# Substitutions in a nanobody designed against an ArsR family transcriptional regulator

Target, an ArsR family transcriptional regulator: METFPTPTGDEVLQMLAALGNPHRMRIVAALSEGRNYVSRLAREIGMSRPLLHMHLQRLEAAGLVTGTLELSEGGKAMKYFEVTPFVLHLTPETVADAARTLTDQDESKNETASTTKGAK

Starting nanobody (VHH, 116 residues): EVQLVESGGGQVETGGSLRLSCQASGSTSTLVDQAWFRQRPGKEREFVATISVFLGTTTYGSSVKGRFTISRDNAKSTVYLQMNSLKPEDTAVYYCYAGTYDGDSWGQGTQVTVSS

Folding the sequences together gives this model.
Amino acid sequence: METFPTPTGDEVLQMLAALGNPHRMRIVAALSEGRNYVSRLAREIGMSRPLLHMHLQRLEAAGLVTGTLELSEGGKAMKYFEVTPFVLHLTPETVADAARTLTDQDESKNETASTTKGAK
Amino acid sequence: EVQLVESGGGQVETGGSLRLSCQASGSTSTLVDQAWFRQRPGKEREFVATISVFLGTTTYGSSVKGRFTISRDNAKSTVYLQMNSLKPEDTAVYYCYAGTYDGDSWGQGTQVTVSS
Repeated sequence: METFPTPTGDEVLQMLAALGNPHRMRIVAALSEGRNYVSRLAREIGMSRPLLHMHLQRLEAAGLVTGTLELSEGGKAMKYFEVTPFVLHLTPETVADAARTLTDQDESKNETASTTKGAK
Repeated sequence: EVQLVESGGGQVETGGSLRLSCQASGSTSTLVDQAWFRQRPGKEREFVATISVFLGTTTYGSSVKGRFTISRDNAKSTVYLQMNSLKPEDTAVYYCYAGTYDGDSWGQGTQVTVSS
């Protein structure tokens, strides 16, 4: 019986950036029904394989899906993806709490050019 | 249209080490991942290790985890398999694999023989 730890501001930002696209939301929804391999997933959601790979890479970089390479019956290599379990509770309070832990972007000259300080 | 050439196989004693390499050529901009599989005598081909091209994320088969290390030289589109603490059970033909946006490519295989 495990609960998910509260994500850091950087993790919240990564997850929101990855999920902020209708294709990626649909991909997550499809994979929540069970893991799937890329060519079948592409057919089921009506997406080209190059575009699907691009979206899966973004989801994987954010830690929302995990890819594994397996041999199928018949000896073909299949790239499977599955959802990496996550929970994100979003309220003004949790966003404010997460913002307090934002890091590297302040030092890397983030194009927003602002450092979020504790506010009201 | 990715072509794969493996090298580095050979014979080694139990406990020894070998390093395999596999160079990809052709449409290498389409690569998604590169991997190693092996086929042991009398067995079906099995997964050994993979590395994703974009993220560099690695995954290993349970029988080799902790002993084998996959790595990639991005500039050369070349993947390596460092095999340490080799056992007779690691004797196999090792195949390089590349997954692309449009399909898969396999190398011709390189023999690794681990003697006792």

The site on the target comprised a helical part (R49, P50, H53, Q57, E60, A61) and a strand part (L69, L71, G75, A77, K79). Residues are numbered sequentially along each chain, not by an antibody scheme. All structures, and all gains, losses and ties in binding, were computed rather than measured.

In the starting model, the binder's loops covered the helical part: V32 in CDR1 lay against target H53, F54 and L55 in CDR2 against target Q57 and E60/A61 respectively, and Y101 in CDR3 against target P50 and H53. On the strands, binder F37, T50 and Y97 gathered around target L69, with Y97 also reaching A77, while framework residues F37, R45 and W106 met target L71. Binder D33 formed a salt bridge with target K79.

Each variant was made from, and compared with, the current lead, initially the starting design.

## F54L, Y97W and T100K

Against the current lead, F54L with Y97W and T100K was predicted to lose heavily on binding. Binder F54 had rested on target Q57 and Y97 on target L69 and A77, while T100 had grazed target H53. The variant could not be placed reliably. It shrank one contact residue, enlarged another and added a positive charge, and these effects could not be separated.

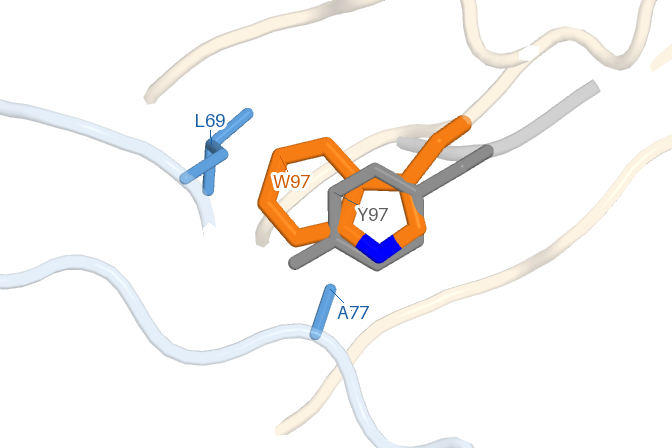
Y97W beside target L69 and A77, with the old side chain gray, the new one orange and target residues blue. Dashes in these pictures mark polar contacts in a single prediction; a bond that most other predictions lack is treated as absent in the text.

## D102F

D102F greatly weakened predicted binding to the target. Binder D102, in CDR3, had made only marginal contact with target R49, and no dependable complex emerged with phenylalanine. Aspartate may have offered some attraction to the positive arginine, but so light a contact did not explain so large a loss.

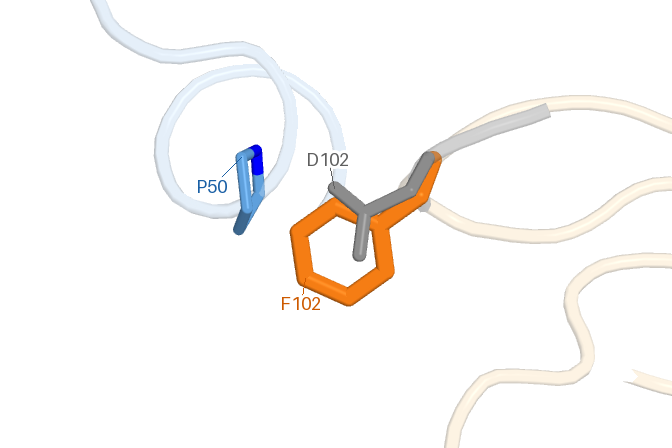
Binder substitution D102F near target P50.

## L55I, Y101Q and D102E

Together, L55I, Y101Q and D102E were expected to leave the nanobody binding far less tightly. Binder L55 had covered target E60 and A61, Y101 had lain against target P50 and H53, and D102 had brushed target R49. The new binding mode was uncertain. Loss of the ring at binder position 101 was one plausible cause, since aromatic faces pack well against proline and histidine.

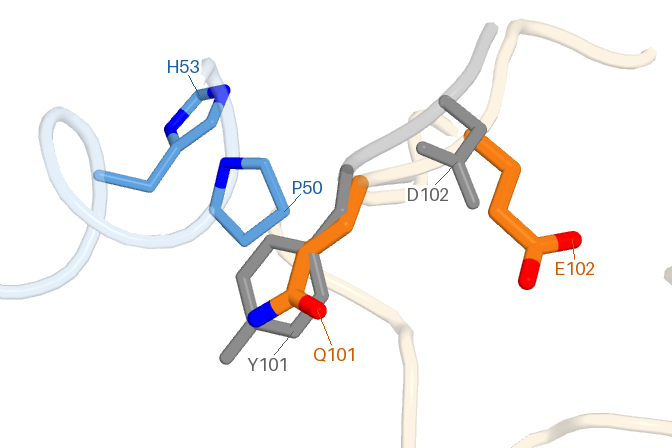
Y101Q and D102E laid onto the earlier design's pose, with target P50 and H53.

## V32I

V32I made computed binding weaker. Binder V32 had packed against target H53, whereas the isoleucine variant had no well-defined position on the target. Isoleucine keeps valine's branch next to the backbone and adds a single carbon, so the result suggested sensitivity to side-chain shape.

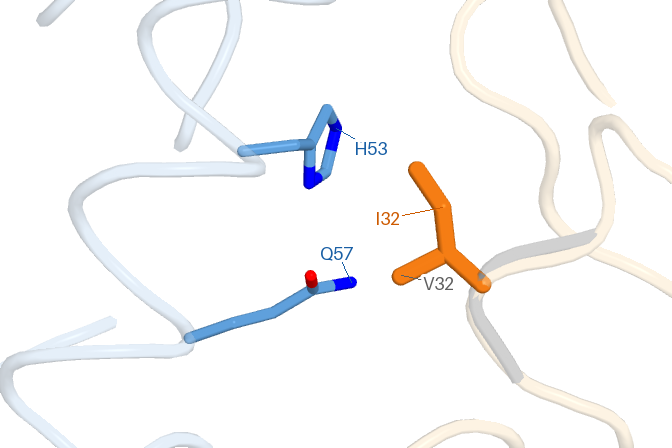
V32I laid onto the earlier design's pose, with target H53 and Q57.

## Y101R

Y101R registered as a large predicted impairment. The ring of binder Y101 had covered target P50 and H53, and the arginine variant gave no reliable complex. A flexible, charged side chain was probably a poor replacement for an aromatic ring on this surface, which also lies near the positive target R49.

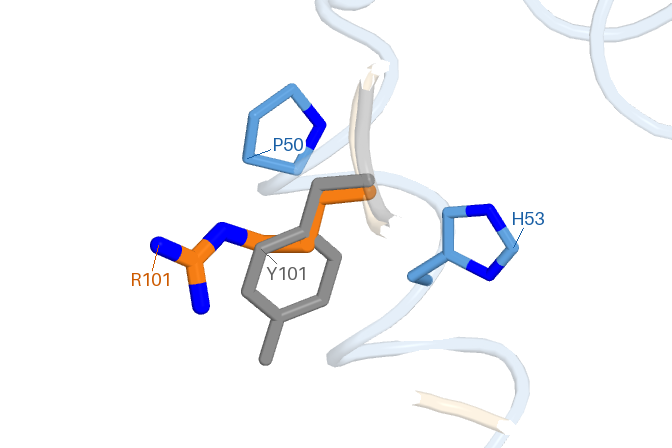
Y101R superimposed on the earlier design's pose, with target P50 and H53.

## V32I, F54Y and Y97N

The variant carrying V32I, F54Y and Y97N was modelled as strongly destabilizing for binding. The original binder residues had contacted target H53, Q57 and L69/A77 respectively, but their replacements could not be located with confidence. V32I had already been unfavorable alone. The small, polar asparagine may have added to the loss by withdrawing cover from the nonpolar strand residues.

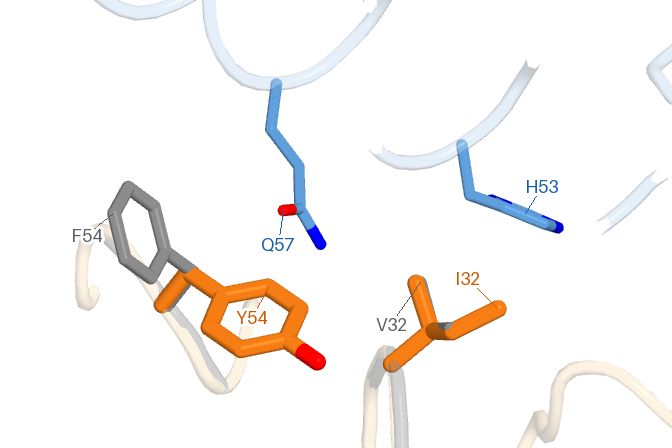
V32I and F54Y laid onto the earlier design's pose, with target H53 and Q57.

## D102S

Against the current lead, D102S was predicted to lose on binding. Binder D102 had only skimmed target R49, and the serine variant yielded no trustworthy arrangement. Like D102F, it removed a negative charge near that arginine, although the contacts did not establish this as the cause. The starting design remained the current lead.

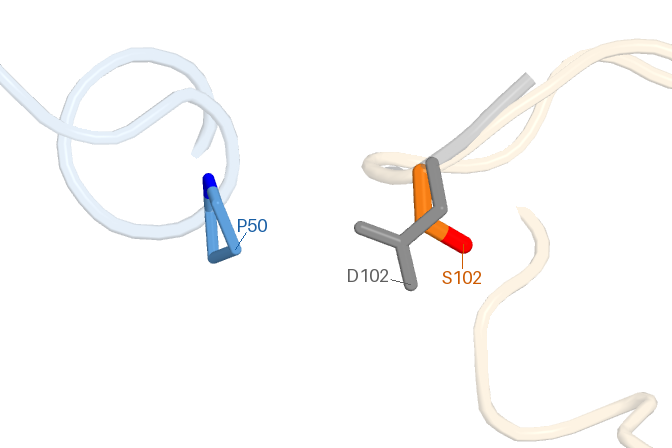
D102S superimposed on the earlier design's pose, with target P50.

## G99L

G99L strengthened modelled binding to the target, and the variant became the current lead. Binder G99, in CDR3, had made no consistent contact, whereas L99 packed against target K79. Lysine carries its charge at the end of a hydrocarbon stem, so it can accept a nonpolar neighbor as well as an acidic partner such as binder D33. The leucine probably used surface that glycine had left uncovered.

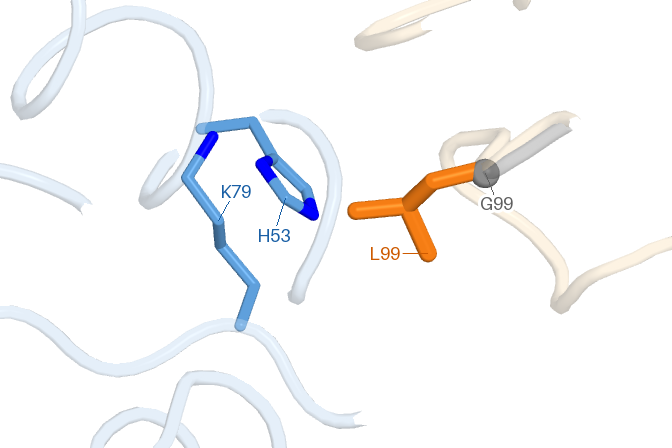
G99L with target H53 and K79.

## L99V, Y101A and D104M

L99V, Y101A and D104M were expected to leave the nanobody binding much less tightly. Binder L99 had rested on target K79 and Y101 on target P50 and H53, with D104 at the fringe of target A77. No reliable placement was found for the variant. Shortening both CDR3 packing residues plausibly removed useful surface, though the share of each substitution was unknown.

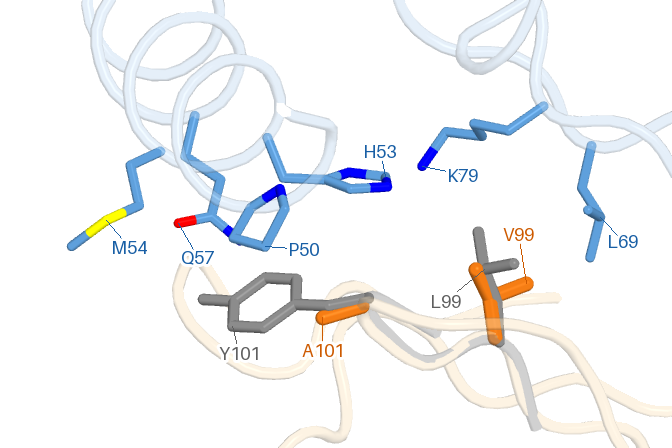
Y101A and L99V laid onto the earlier design's pose, with target P50, H53, M54, Q57, L69 and K79.

## S52N, L55M and D102Y

S52N, L55M and D102Y together made predicted binding stronger, and all three were carried forward alongside G99L. Binder S52 had lacked a steady contact, while N52 lightly reached target E60 and K79. Binder M55 preserved the packing on target E60 and A61. At binder position 102, a glancing contact with target R49 gave way to tyrosine packing on target P50.

A ring against proline is chemically reasonable, but the similar D102F had fared very badly in the starting design. The difference could have come from the tyrosine hydroxyl, the presence of binder L99 or the accompanying substitutions, so the gain belonged to the set.

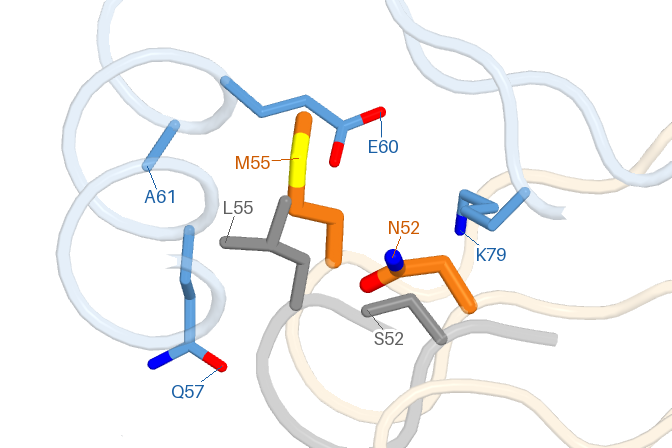
L55M and S52N with target Q57, E60, A61 and K79.

## T50S, F54N and Y101F

T50S, F54N and Y101F amounted to a predicted improvement, and this variant became the current lead. Binder S50 touched target L69 as lightly as T50 had in the preceding lead. Binder F54 had contacted target Q57 and A61, and N54 kept only Q57. Binder Y101 had packed on target P50, H53 and M54 and hydrogen-bonded to Q57; F101, lacking the hydroxyl, packed on P50, H53 and Q57. Elsewhere, target L69 gained packing from binder D33 and lost it from binder F37.

In this combination, the binder evidently needed neither the hydroxyl at 101 nor the ring at 54. The contacts did not reveal which substitution produced the gain.

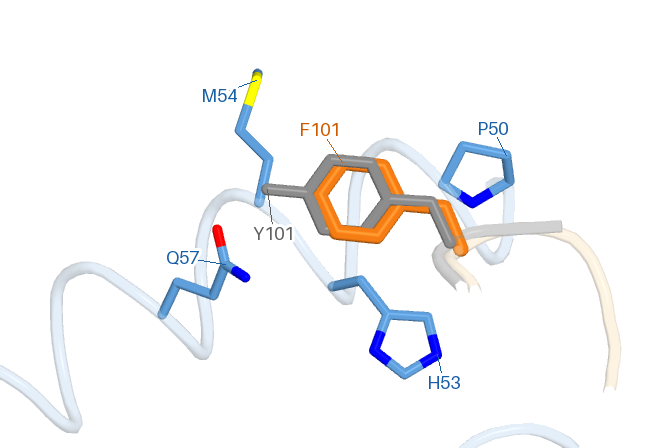
Y101F with target P50, H53, M54 and Q57.

## L31I, Y97D and Y102S

The combination of L31I, Y97D and Y102S was computed to be strongly destabilizing for binding. The nanobody adopted a different pose, in which binder I31 lost the faint contact of L31 with target Q57, and binder S102 lost the packing of Y102 on target P50. Binder D97 formed a salt bridge with target R58 in place of the tyrosine's packing on L69 and A77. The new ion pair apparently did not compensate for the surface given up.

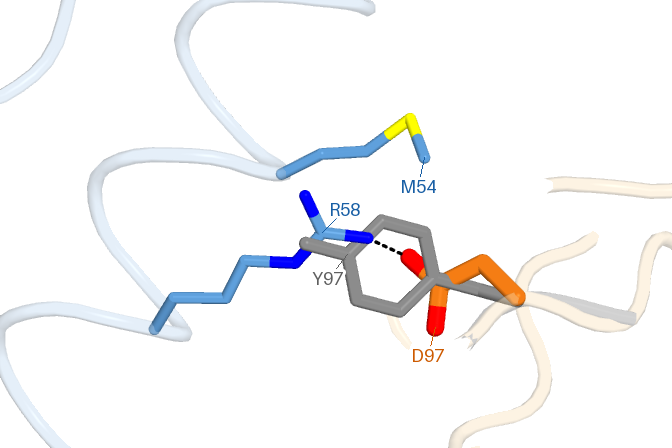
Y97D with target M54 and R58, the old binder laid onto the new pose.

## D33V, S50P and L99I

Against the current lead, D33V with S50P and L99I lost by a wide margin on predicted binding. Binder D33 had paired with target K79 and packed on L69, binder S50 had grazed that leucine, and binder L99 had leaned on the lysine. The variant's placement was unresolved. Valine cannot form the salt bridge, proline can distort a strand, and isoleucine shifts the side-chain branch, so any of them could have contributed.

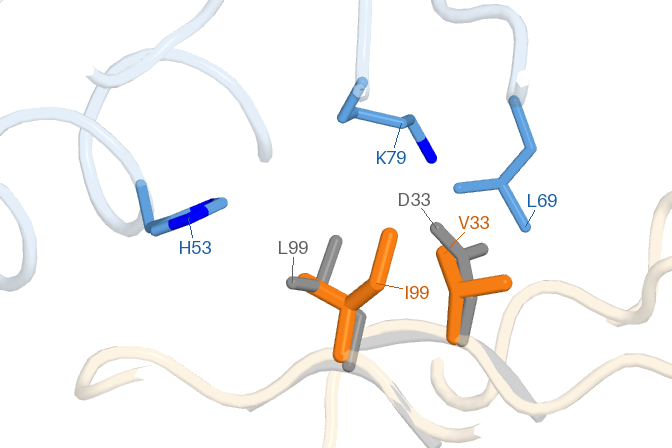
L99I and D33V laid onto the earlier design's pose, with target H53, L69 and K79.

## Y97G

Y97G sharply weakened computed binding to the target. Binder Y97 had covered target L69 and A77, whereas glycine made no lasting contact. Binder F37 and L99 took up packing on target L69 as D33 lost it, and binder N54 gained a hydrogen bond to target Q57. These adjustments did not offset the loss, which suggested that a large side chain at binder position 97 was central to the strand contact.

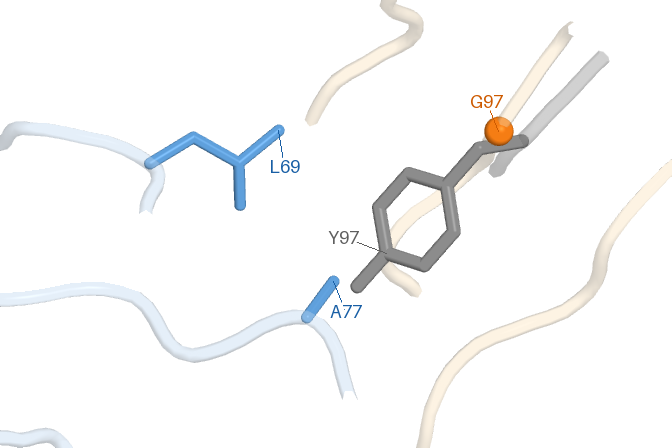
Y97G with target L69 and A77.

## V32M

V32M was expected to leave the nanobody binding less tightly. Binder M32 packed against target H53 as valine had, while binder D33 gained packing on target K79 and binder N52 a hydrogen bond to target E60. The contacts did not explain the decline: added interactions did not guarantee a better design.

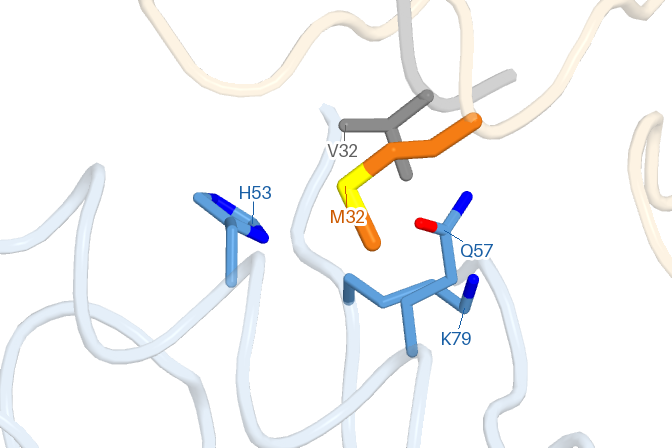
V32M with target H53, Q57 and K79.

## V32L

V32L made predicted binding essentially no different, and the current lead kept valine. Binder L32 maintained the contact with target H53. Binder N52 gained a hydrogen bond to target E60, but packing was lost between binder D33 and target L69, and between binder F101 and target P50 and Q57. These changes may have cancelled out. Isoleucine, of equal size, had been unfavorable, so shape or the surrounding sequence probably mattered.

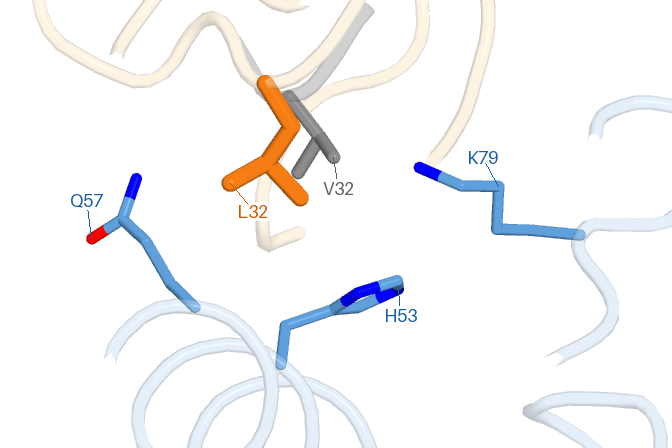
V32L with target H53, Q57 and K79.

## V32F, M55Q and T100V

V32F, M55Q and T100V registered as a large predicted impairment. Binder V32 had packed on target H53, with T100 just reaching it, and binder M55 had covered target E60 and A61. The variant gave no dependable complex. Crowding at binder position 32 and added polarity at 55 were possible causes, but neither was tested alone.

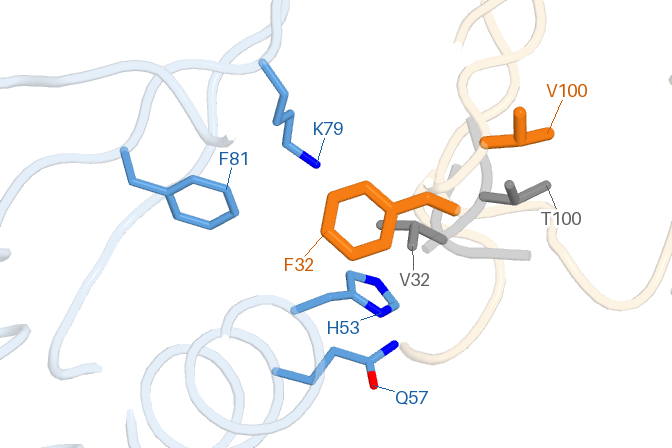
V32F and T100V with target H53, Q57, K79 and F81.

## The final design

The best design overall combined T50S, S52N, F54N, L55M, G99L, Y101F and D102Y. Its predicted binding was far better than that of the starting nanobody, and its interface was modelled with confidence.

Final sequence: EVQLVESGGGQVETGGSLRLSCQASGSTSTLVDQAWFRQRPGKEREFVASINVNMGTTTYGSSVKGRFTISRDNAKSTVYLQMNSLKPEDTAVYYCYALTFYGDSWGQGTQVTVSS

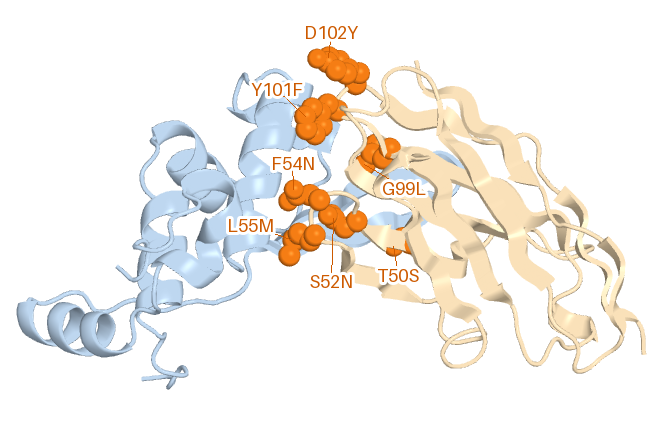
The whole final complex, with the target pale blue, the binder pale orange and side chains that differ from the start as orange spheres.

## What the predictions favored for this target

On the target's helical part, the predictions favored an aromatic ring at binder position 101, against target P50 and H53. Binder position 32 suited valine or leucine against target H53, and binder position 55 suited leucine or methionine over target E60 and A61. Binder Y102 on target P50 and binder N54 on target Q57 were supported only within combinations, as were binder S50 and N52.

On the strands, they favored binder Y97 over target L69 and A77, and leucine at binder position 99 against target K79, the only gain traced to a single substitution. The acidic binder D33 kept its salt bridge to that lysine, and binder F37, R45 and W106 stayed on target L71, although none of these four was varied alone.

The predictions argued against small replacements for binder Y97, nonaromatic residues at 101, isoleucine or methionine at 32, and phenylalanine or serine as lone substitutions for D102. Overall, they favored keeping aromatic cover on both parts of the site and adding nonpolar packing beside the salt bridge.